Variants of an antibody Fv against Rpo4

The target is DNA-directed RNA polymerase subunit Rpo4 from Thermoprotei: MPEVLSEKMITIAEVKKILEDSMKKGELNSIQLITLEYARSFTKIKEDGIEEVRRFLIEAKGLPEEVAIQIMNIMPKSIEELRTILATVSKTFTTEELTEIINELDKYRKE

Starting Fv, with its heavy (H:) and light (L:) chains each numbered sequentially: VH: QVQLQESGPGLVKPSETLSLTCTVSGFSVSDYNLHWVRQAPGKGLEWLGVIYSGGVAKYNTPFTSRLTISVDTSKNQFSLKLSSVTAADTAVYYCAREKKGYFDHWGQGTLVTVSS VL: EIVLTQSPDFQSVTPKEKVTITCRASQSVNKILHWYQQKPDQSPKLLIKHATTLQSGIPSRFSGSGSGTDFTLTINSLEAEDAATYYCQQDLGSIVTFGQGTKLEIK

Predicted starting complex, target first:
């Protein structure tokens, strides 16, 4: 029986990267191709920023992994949007902290 | 056309406050992160601080107690005040607009001399 | 605080030759590293953003490479107008820093 060795929550951008790398090695099946087209349509973060932003949100800002992934998928442009995503987090963030998060996301935002 | 222009007194006495204004055109001060950078004669560039588009300011560590950066949305300007100046604060002062961590537009710079 | 160290401090170069300037960060800045050109009595001008992306209006003889801690600015065929001081800059985290500068002269 195959055994699950580990599992990790991933962003839409990470799904895109995994499927694009697999496509370079061989053909994707029809489900994988549909998934790739969806991921391409909704990825808002630059590929080279995925690990850096993930680390920033989780390690530097202490956010739960699930929330960090939501932020990376949405890539909010304003403090108001960010507050909406953070509504379920018990930690209170100052306006300065929220500003820092938005500015970090902006450095890695796709056009 | 995006432009930034520094203005203010070119001579400031020691222990007084250096005050500069950056007037911008082609964009709103409320839409961008805006920075002050200085350059002592013959030296390199030194970052002073930023005012973010939301009005929050952040300062380089050595300047935390002496530096204030503020914005006047009605005049489309942002300003620098540096208190308790010494000869070490003699420099060309630049305002600059940030985009995604880099400075895409700079003012022409204004020399401020701190001298008795 | 992230320290950026450029090399060399000064270089005298022959026109049409290739010039390489390096910038080393004291810790990883990913690709948040930018290059500026400053001619005497002028403000800095952005050349390269995010390590490798050429700014609009900058000649294609300029290029950038690197990620993490080691970065390079290359001028592929030097022209007389390229005599200037070059600075690298990072903005990862809360404090912006610049390299000490590299001055290029034309022989």
């Amino acid at each position: 029986m195959p055994e699950v060795l580990s599992e990790k929550m991933i962003t839409i951008a990470e799904v895109k990267k995994i499927l694009e790398d697999s496509m370079k090695k061989g053909e994707l099946n029809s489900i994988q191709l549909i998934t790739l087209e969806y991921a391409r349509s909704f990825t808002k973060i630059k590929e080279d920023g995925i690990e850096e932003v993930r680390r920033f949100l989780i390690e530097a800002k202490g956010l739960p992994e699930e929330v960090a992934i939501q932020i990376m998928n949405i890539m909010p442009k304003s403090i108001e949007e960010l507050r909406t995503i953070l509504a379920t987090v018990s930690k209170t963030f100052t306006t300065e902290e929220l500003t820092e998060i938005i500015n970090e996301l902006d450095k890695y935002r796709k056009e | 056309q995006v432009q930034l222009q520094e203005s203010g007194p070119g001579l400031v006495k020691p222990s007084e406050t250096l005050s500069l204004t950056c007037t911008v055109s082609g964009f709103s001060v409320s839409d961008y992160n805006l920075h002050w950078v200085r350059q002592a004669p013959g030296k390199g560039l030194e970052w002073l601080g930023v005012i973010y588009s939301g009005g929050v300011a952040k300062y380089n560590t050595p300047f935390t107690s002496r530096l204030t950066i503020s914005v006047d949305t009605s005049k489309n300007q942002f300003s620098l005040k540096l208190s308790s100046v010494t000869a070490a604060d003699t420099a060309v002062y630049y305002c600059a607009r940030e985009k995604k961590g880099y400075f895409d537009h700079w003012g022409q710079g204004t020399l401020v001399t701190v001298s008795s | 605080e992230i320290v950026l160290t450029q090399s060399p401090d000064f270089q005298s170069v022959t026109p049409k030759e290739k010039v390489t300037i390096t910038c080393r960060a004291s810790q990883s800045v990913n690709k948040i590293l930018h290059w500026y050109q400053q001619k005497p009595d002028q403000s800095p001008k952005l050349l390269i953003k995010h390590a490798t992306t050429l700014q609009s209006g900058i000649p294609s003889r300029f290029s950038g490479s690197g990620s993490g801690t080691d970065f390079t600015l290359t001028i592929n065929s030097l022209e007389a107008e390229d005599a200037a001081t070059y600075y690298c800059q990072q903005d990862l985290g809360s404090i912006v820093t610049f390299g000490q500068g590299t001055k290029l002269e034309i022989k």

All structures and binding effects described here are computed predictions, and none has been measured.

1. What consequence does L:S94T have for binding to Rpo4? Essentially none is predicted. Neither L:Ser94, in CDR-L3, nor the threonine that replaces it keeps a steady contact with the target, so the extra methyl group appears to have little to act on. The starting design remains the parent sequence.

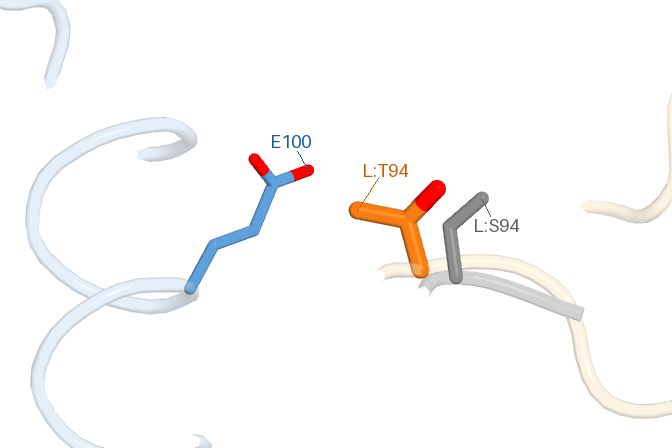
L:S94T is shown with target Glu100, with the old side chain in gray, the new one in orange and the target in blue, as in all close-ups. These views use one predicted model apiece and draw its polar contacts as dashes; the text goes by what most predictions agree on, which may be fewer bonds.

2. Is the H:K58P variant a stronger binder? No, it is predicted to be far weaker. In the parent sequence, H:Lys58 of CDR-H2 forms a salt bridge with target Glu100, whereas the variant cannot be placed reliably on the target. Proline removes the positive charge and also restricts the backbone, and either effect could be responsible. The replacement is dropped.

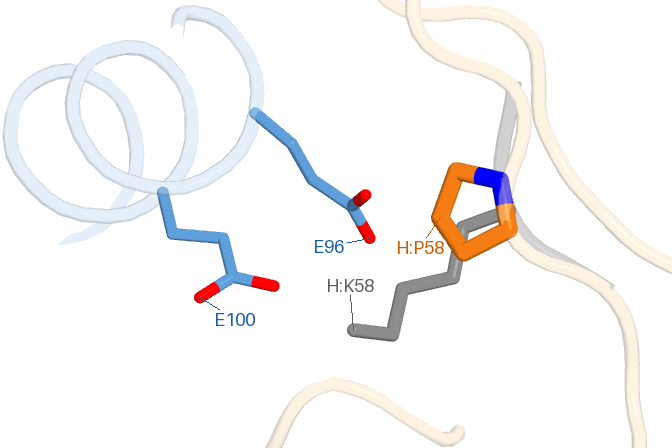
H:K58P is laid onto the pose of the parent sequence, beside target Glu96 and Glu100.

3. Any binding penalty from L:D91Y? None; the prediction is a bonus. L:Asp91, in CDR-L3, holds target Lys107 through a salt bridge and a backbone hydrogen bond. Tyrosine keeps the hydrogen bond and trades the charge pair for packing, plausibly because a flat ring suits the hydrocarbon stretch of a lysine side chain. Nearby, the backbone of L:Gly93 gains hydrogen bonds to target Glu104 and Lys107. H:Lys100 is no longer close to the like charge of target Lys46, while L:Asn30 loses its hydrogen bond to target Tyr108. This variant becomes the parent sequence.

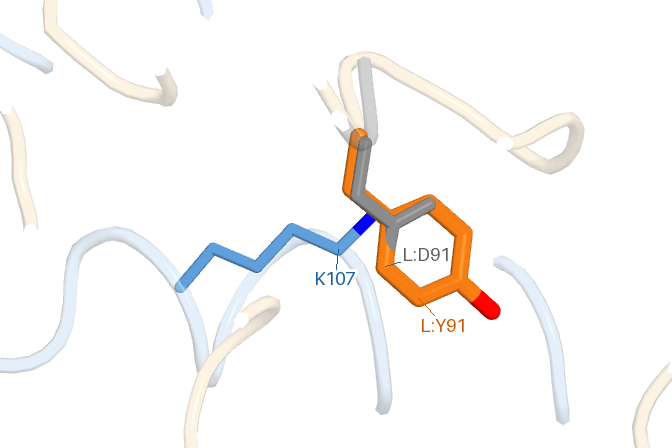
L:D91Y is shown with target Lys107.

4. True or false: L:I32M + L:S94T would boost affinity for the target. True, predicted affinity goes up. In CDR-L1, L:Met32 rests against target Lys107 and Tyr108 as isoleucine does, and its longer, more flexible chain may fit them better. L:Thr94 now packs against target Glu100, which serine only grazes. Meanwhile, H:Lys100 is again near target Lys46, and L:Asn30 loses its hydrogen bond to the backbone of target Asp48. L:S94T alone is neutral in variant 1, but it has different surroundings and no steady contact there, so the gain cannot be firmly assigned to either replacement. Both enter the parent sequence.

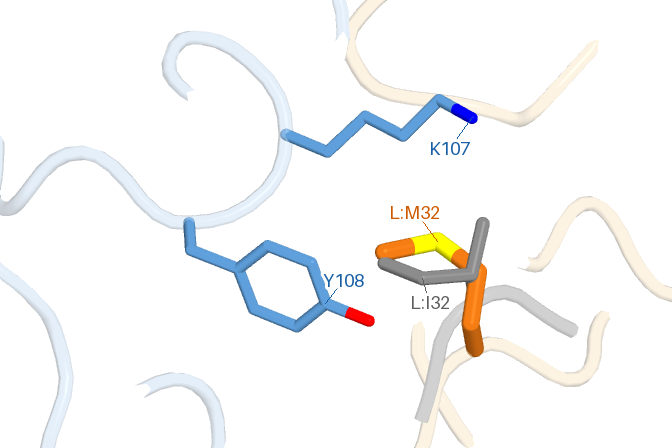
L:I32M is shown with target Lys107 and Tyr108.

5. How does H:Y52Q + L:L92Y affect complex formation with the target? Complex formation is predicted to be strongly disfavoured. In the parent sequence, H:Tyr52 of CDR-H2 lies against Thr99 and Asn103 on a target helix, and L:Leu92 of CDR-L3 leans on target Glu52. No dependable binding pose emerges for the variant. Losing a ring at one site, adding a bulky one at the other, or both could explain this, and the pair is set aside.

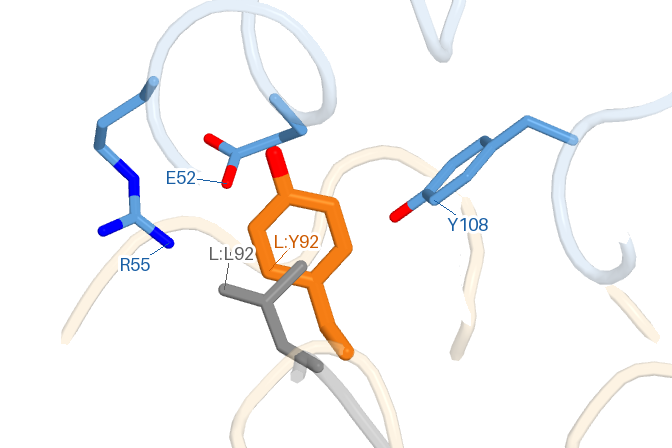
L:L92Y is overlaid on the pose of the parent sequence, with target Glu52, Arg55 and Tyr108.

6. After L:Y91D, how well does this Fv bind? Far less well than before, according to the prediction. Returning to aspartate restores the salt bridge with target Lys107 and preserves the backbone hydrogen bond to it. However, the ring's packing is gone, as is the backbone hydrogen bond from L:Gly93 to target Glu104. Together with variant 3, this suggests that covering this lysine is worth more than pairing with its charge, perhaps because aspartate is costly to withdraw from water. L:Tyr91 stays.

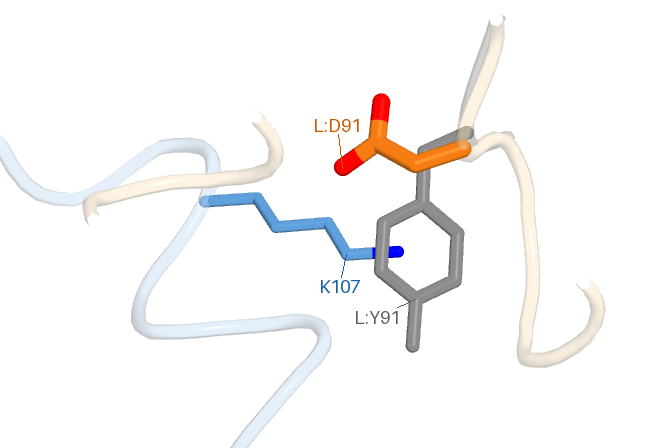
L:Y91D is shown beside target Lys107.

7. What consequence does H:Y52A have for binding? Modelled binding becomes much weaker. Alanine cuts away the ring that covers target Thr99 and Asn103, and the position of the Fv on the target becomes uncertain. Because this replacement comes alone, it points to H:Tyr52 as an important support. Losing that tyrosine might also suffice to explain variant 5, although the effect of L:L92Y remains unknown. The parent sequence is unchanged.

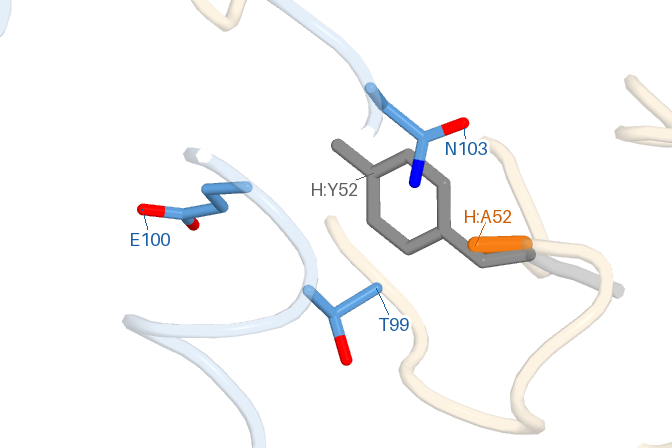
H:Y52A is placed on the pose of the parent sequence, with target Thr99, Glu100 and Asn103.

8. Is the L:N30G variant a stronger binder? Yes, it is expected to be stronger. In the parent sequence, L:Asn30 of CDR-L1 now hydrogen bonds to target Glu52. Glycine bonds to the same residue through its backbone, and H:Lys100 gains packing against target Lys107. With no side chain, glycine can adopt backbone angles that are difficult for most residues, which may let the loop settle more comfortably against the target. L:N30G joins the parent sequence.

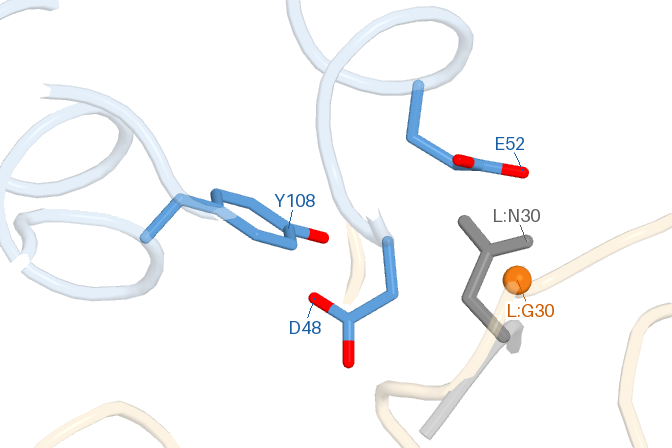
L:N30G is shown with target Asp48, Glu52 and Tyr108.

9. Any binding penalty from H:Y52T? Yes, a large one is predicted. The contact of H:Tyr52 with target Thr99 and Asn103 gives way to a complex with no well-defined arrangement. Threonine has a hydroxyl group, as tyrosine does, but on a short, branched side chain. Since alanine also fares badly, the reach and broad face of the ring are probably what matter. The tyrosine is retained.

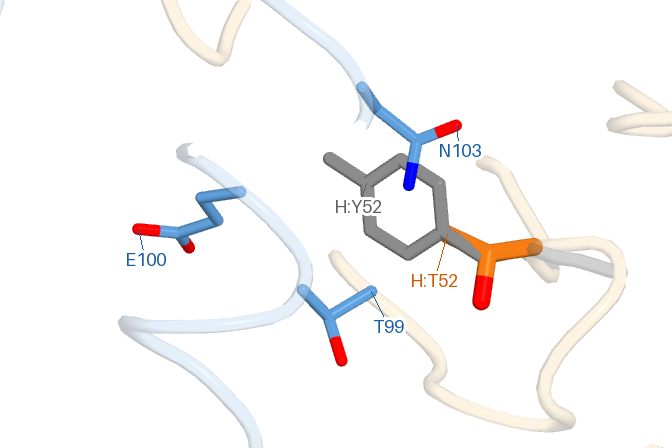
H:Y52T is superimposed on the pose of the parent sequence, with target Thr99, Glu100 and Asn103.

10. True or false: H:V56R would boost affinity for the target. False; computed affinity falls sharply. H:Val56, in CDR-H2, sits against target Glu96 and Thr99. Arginine could in principle pair with the acidic residues here, but the variant yields no trustworthy pose from which to read contacts. Its long side chain may crowd a space that suits valine, or its charge may sit poorly near H:Lys58. The parent sequence keeps valine.

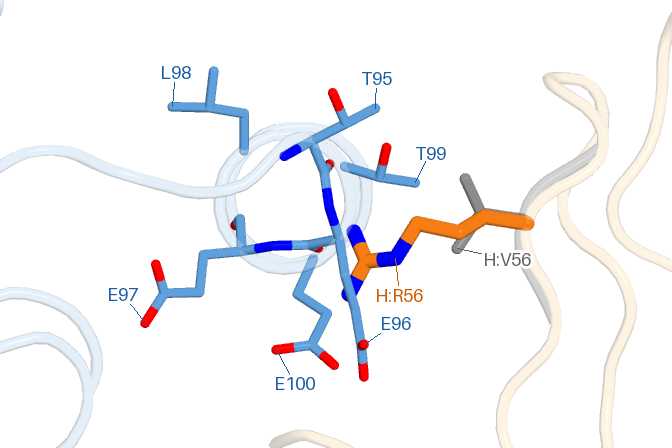
H:V56R is laid onto the pose of the parent sequence, alongside target residues Thr95 through Glu100.

11. What is the outcome of L:Y91F + L:L92V for complex formation? The pair is predicted to leave it about the same. L:Phe91 retains both the packing and the backbone hydrogen bond with target Lys107, and L:Val92 meets target Glu52 as leucine does. The tyrosine hydroxyl and the extra length of leucine therefore seem dispensable, though opposing effects could be cancelling out. With no clear gain, neither replacement is carried forward.

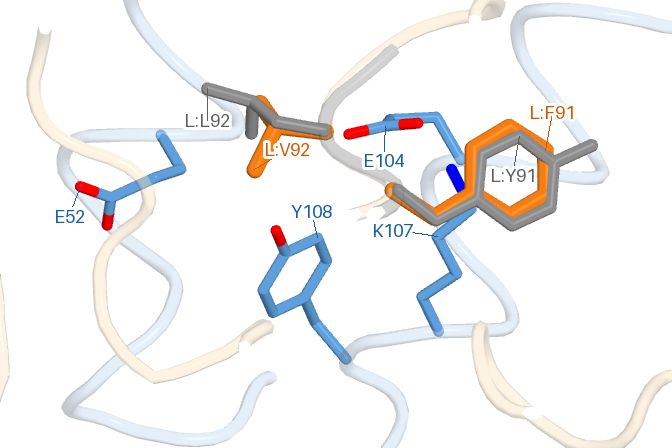
L:Y91F + L:L92V is shown with target Glu52, Glu104, Lys107 and Tyr108.

12. After H:K100T, how well does this Fv bind? It is expected to bind much less well than before. H:Lys100, in CDR-H3, lies near the like charge of target Lys46, but it also packs against target Lys107 and hydrogen bonds to the backbone of target Arg109. Threonine removes the charge, yet leaves the Fv without a convincing placement. It is probably too short to reproduce the useful contacts, which seem to outweigh any repulsion. The lysine stays.

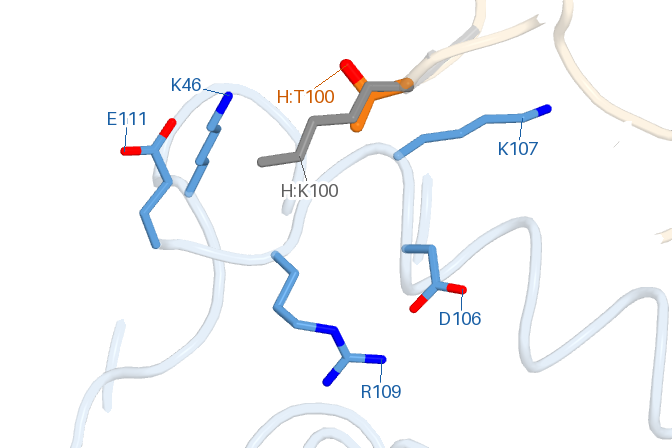
H:K100T is overlaid on the pose of the parent sequence, with target Lys46, Asp106, Lys107, Arg109 and Glu111.

13. What consequence does H:V56S have for binding? Predicted binding becomes weaker. Where valine packs against target Glu96 and Thr99, the smaller, polar serine only brushes them, and H:Lys58 loses the salt bridge to target Glu96 that it makes in the parent sequence. Taken with the larger setback from arginine, this suggests that the site prefers a compact nonpolar side chain with enough bulk to reach the helix. The replacement is not kept.

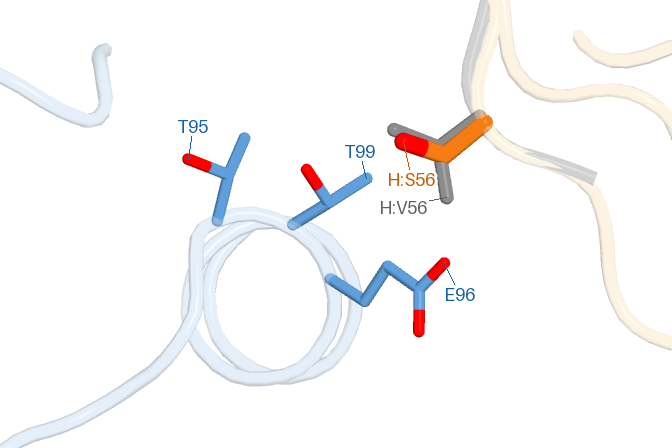
H:V56S is shown with target Thr95, Glu96 and Thr99.

14. Is the H:K58Y variant a stronger binder? No, it is modelled as a far weaker one. H:Lys58 forms salt bridges with target Glu96 and Glu100, whereas tyrosine offers only a hydrogen bond to the backbone of target Glu96. L:Leu92 also loses its packing against target Glu52. Proline and tyrosine differ greatly in shape, yet both do badly, so the missing positive charge is a likely common cause. The parent sequence stands.

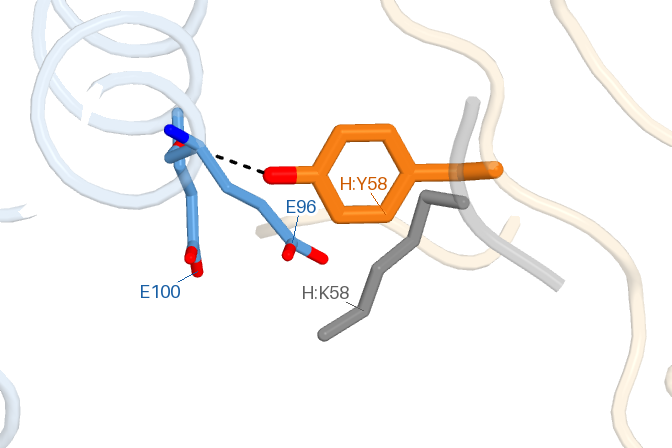
H:K58Y is shown with target Glu96 and Glu100.

15. Any binding penalty from L:Y91W? Yes, a penalty is predicted. Like tyrosine, tryptophan lies against target Lys107 and keeps the backbone hydrogen bond to it, so the contacts do not explain the loss. The larger ring system may simply fit less comfortably. Tyrosine remains in the parent sequence.

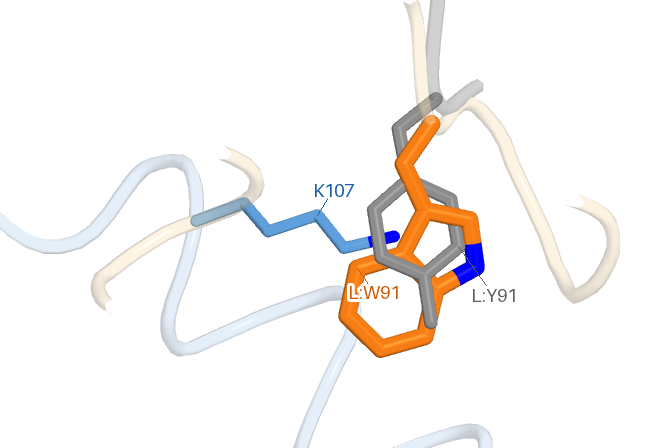
L:Y91W is shown next to target Lys107.

16. True or false: L:Y91H would boost affinity for the target. False; predicted affinity goes down. Histidine preserves the packing and backbone hydrogen bond with target Lys107. Elsewhere, L:Thr94 no longer packs against target Glu100, while H:Lys58 gains packing against target Glu96 and Glu100. These mixed shifts give no clear explanation, though a smaller, more polar ring may cover the lysine less effectively. The replacement is set aside.

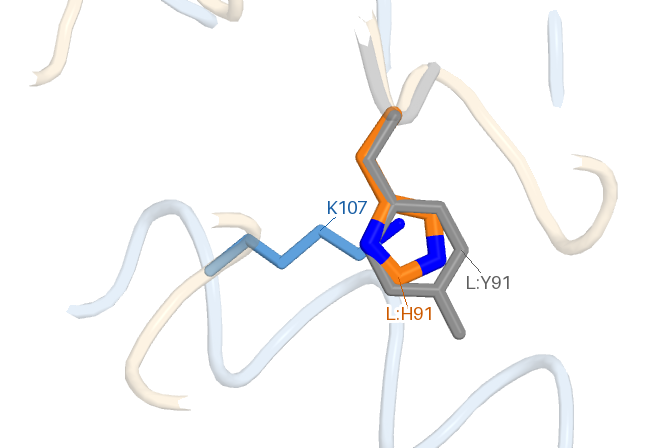
L:Y91H is shown with target Lys107.

The best design in the series is variant 8, which carries L:N30G + L:I32M + L:D91Y + L:S94T. It is predicted to bind far better than the starting Fv, and its interface is modelled with moderate confidence.

Its sequence is: VH: QVQLQESGPGLVKPSETLSLTCTVSGFSVSDYNLHWVRQAPGKGLEWLGVIYSGGVAKYNTPFTSRLTISVDTSKNQFSLKLSSVTAADTAVYYCAREKKGYFDHWGQGTLVTVSS VL: EIVLTQSPDFQSVTPKEKVTITCRASQSVGKMLHWYQQKPDQSPKLLIKHATTLQSGIPSRFSGSGSGTDFTLTINSLEAEDAATYYCQQYLGTIVTFGQGTKLEIK

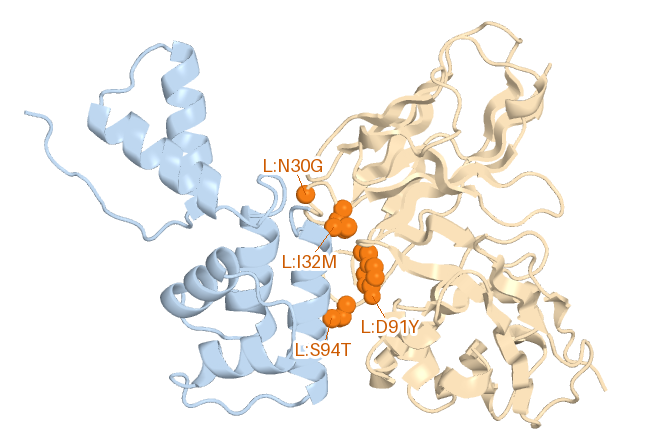
The whole final complex is shown with the target in pale blue, the Fv in pale orange and the side chains that differ from the start as orange spheres.

On the heavy chain, the predictions favour a broad aromatic ring at H:52 over target Thr99 and Asn103, a compact nonpolar residue at H:56 against target Glu96 and Thr99, and a positive charge at H:58 for target Glu96 and Glu100. They also favour the long lysine at H:100, which reaches the backbone of target Arg109 despite a like charge nearby. H:Asn33 hydrogen bonds to target Asn103, but no variant tests its importance.

On the light chain, they favour tyrosine at L:91 against target Lys107, with phenylalanine tolerated alongside L:Val92, and glycine at L:30 for a backbone hydrogen bond to target Glu52. L:Met32 and L:Thr94 are favoured as a pair, the former resting on target Lys107 and Tyr108 and the latter on target Phe56 and Glu100. L:Gly93 adds backbone hydrogen bonds to target Glu104 and Lys107.

The predictions argue against shrinking H:Tyr52, giving up the lysine at H:58 or H:100, putting arginine or serine at H:56, and using aspartate, tryptophan or histidine at L:91. Although this surface of Rpo4 is rich in charged residues, an opposite charge is favoured only in places: it appears to help at H:58, while well-fitted packing does better at H:56 and L:91.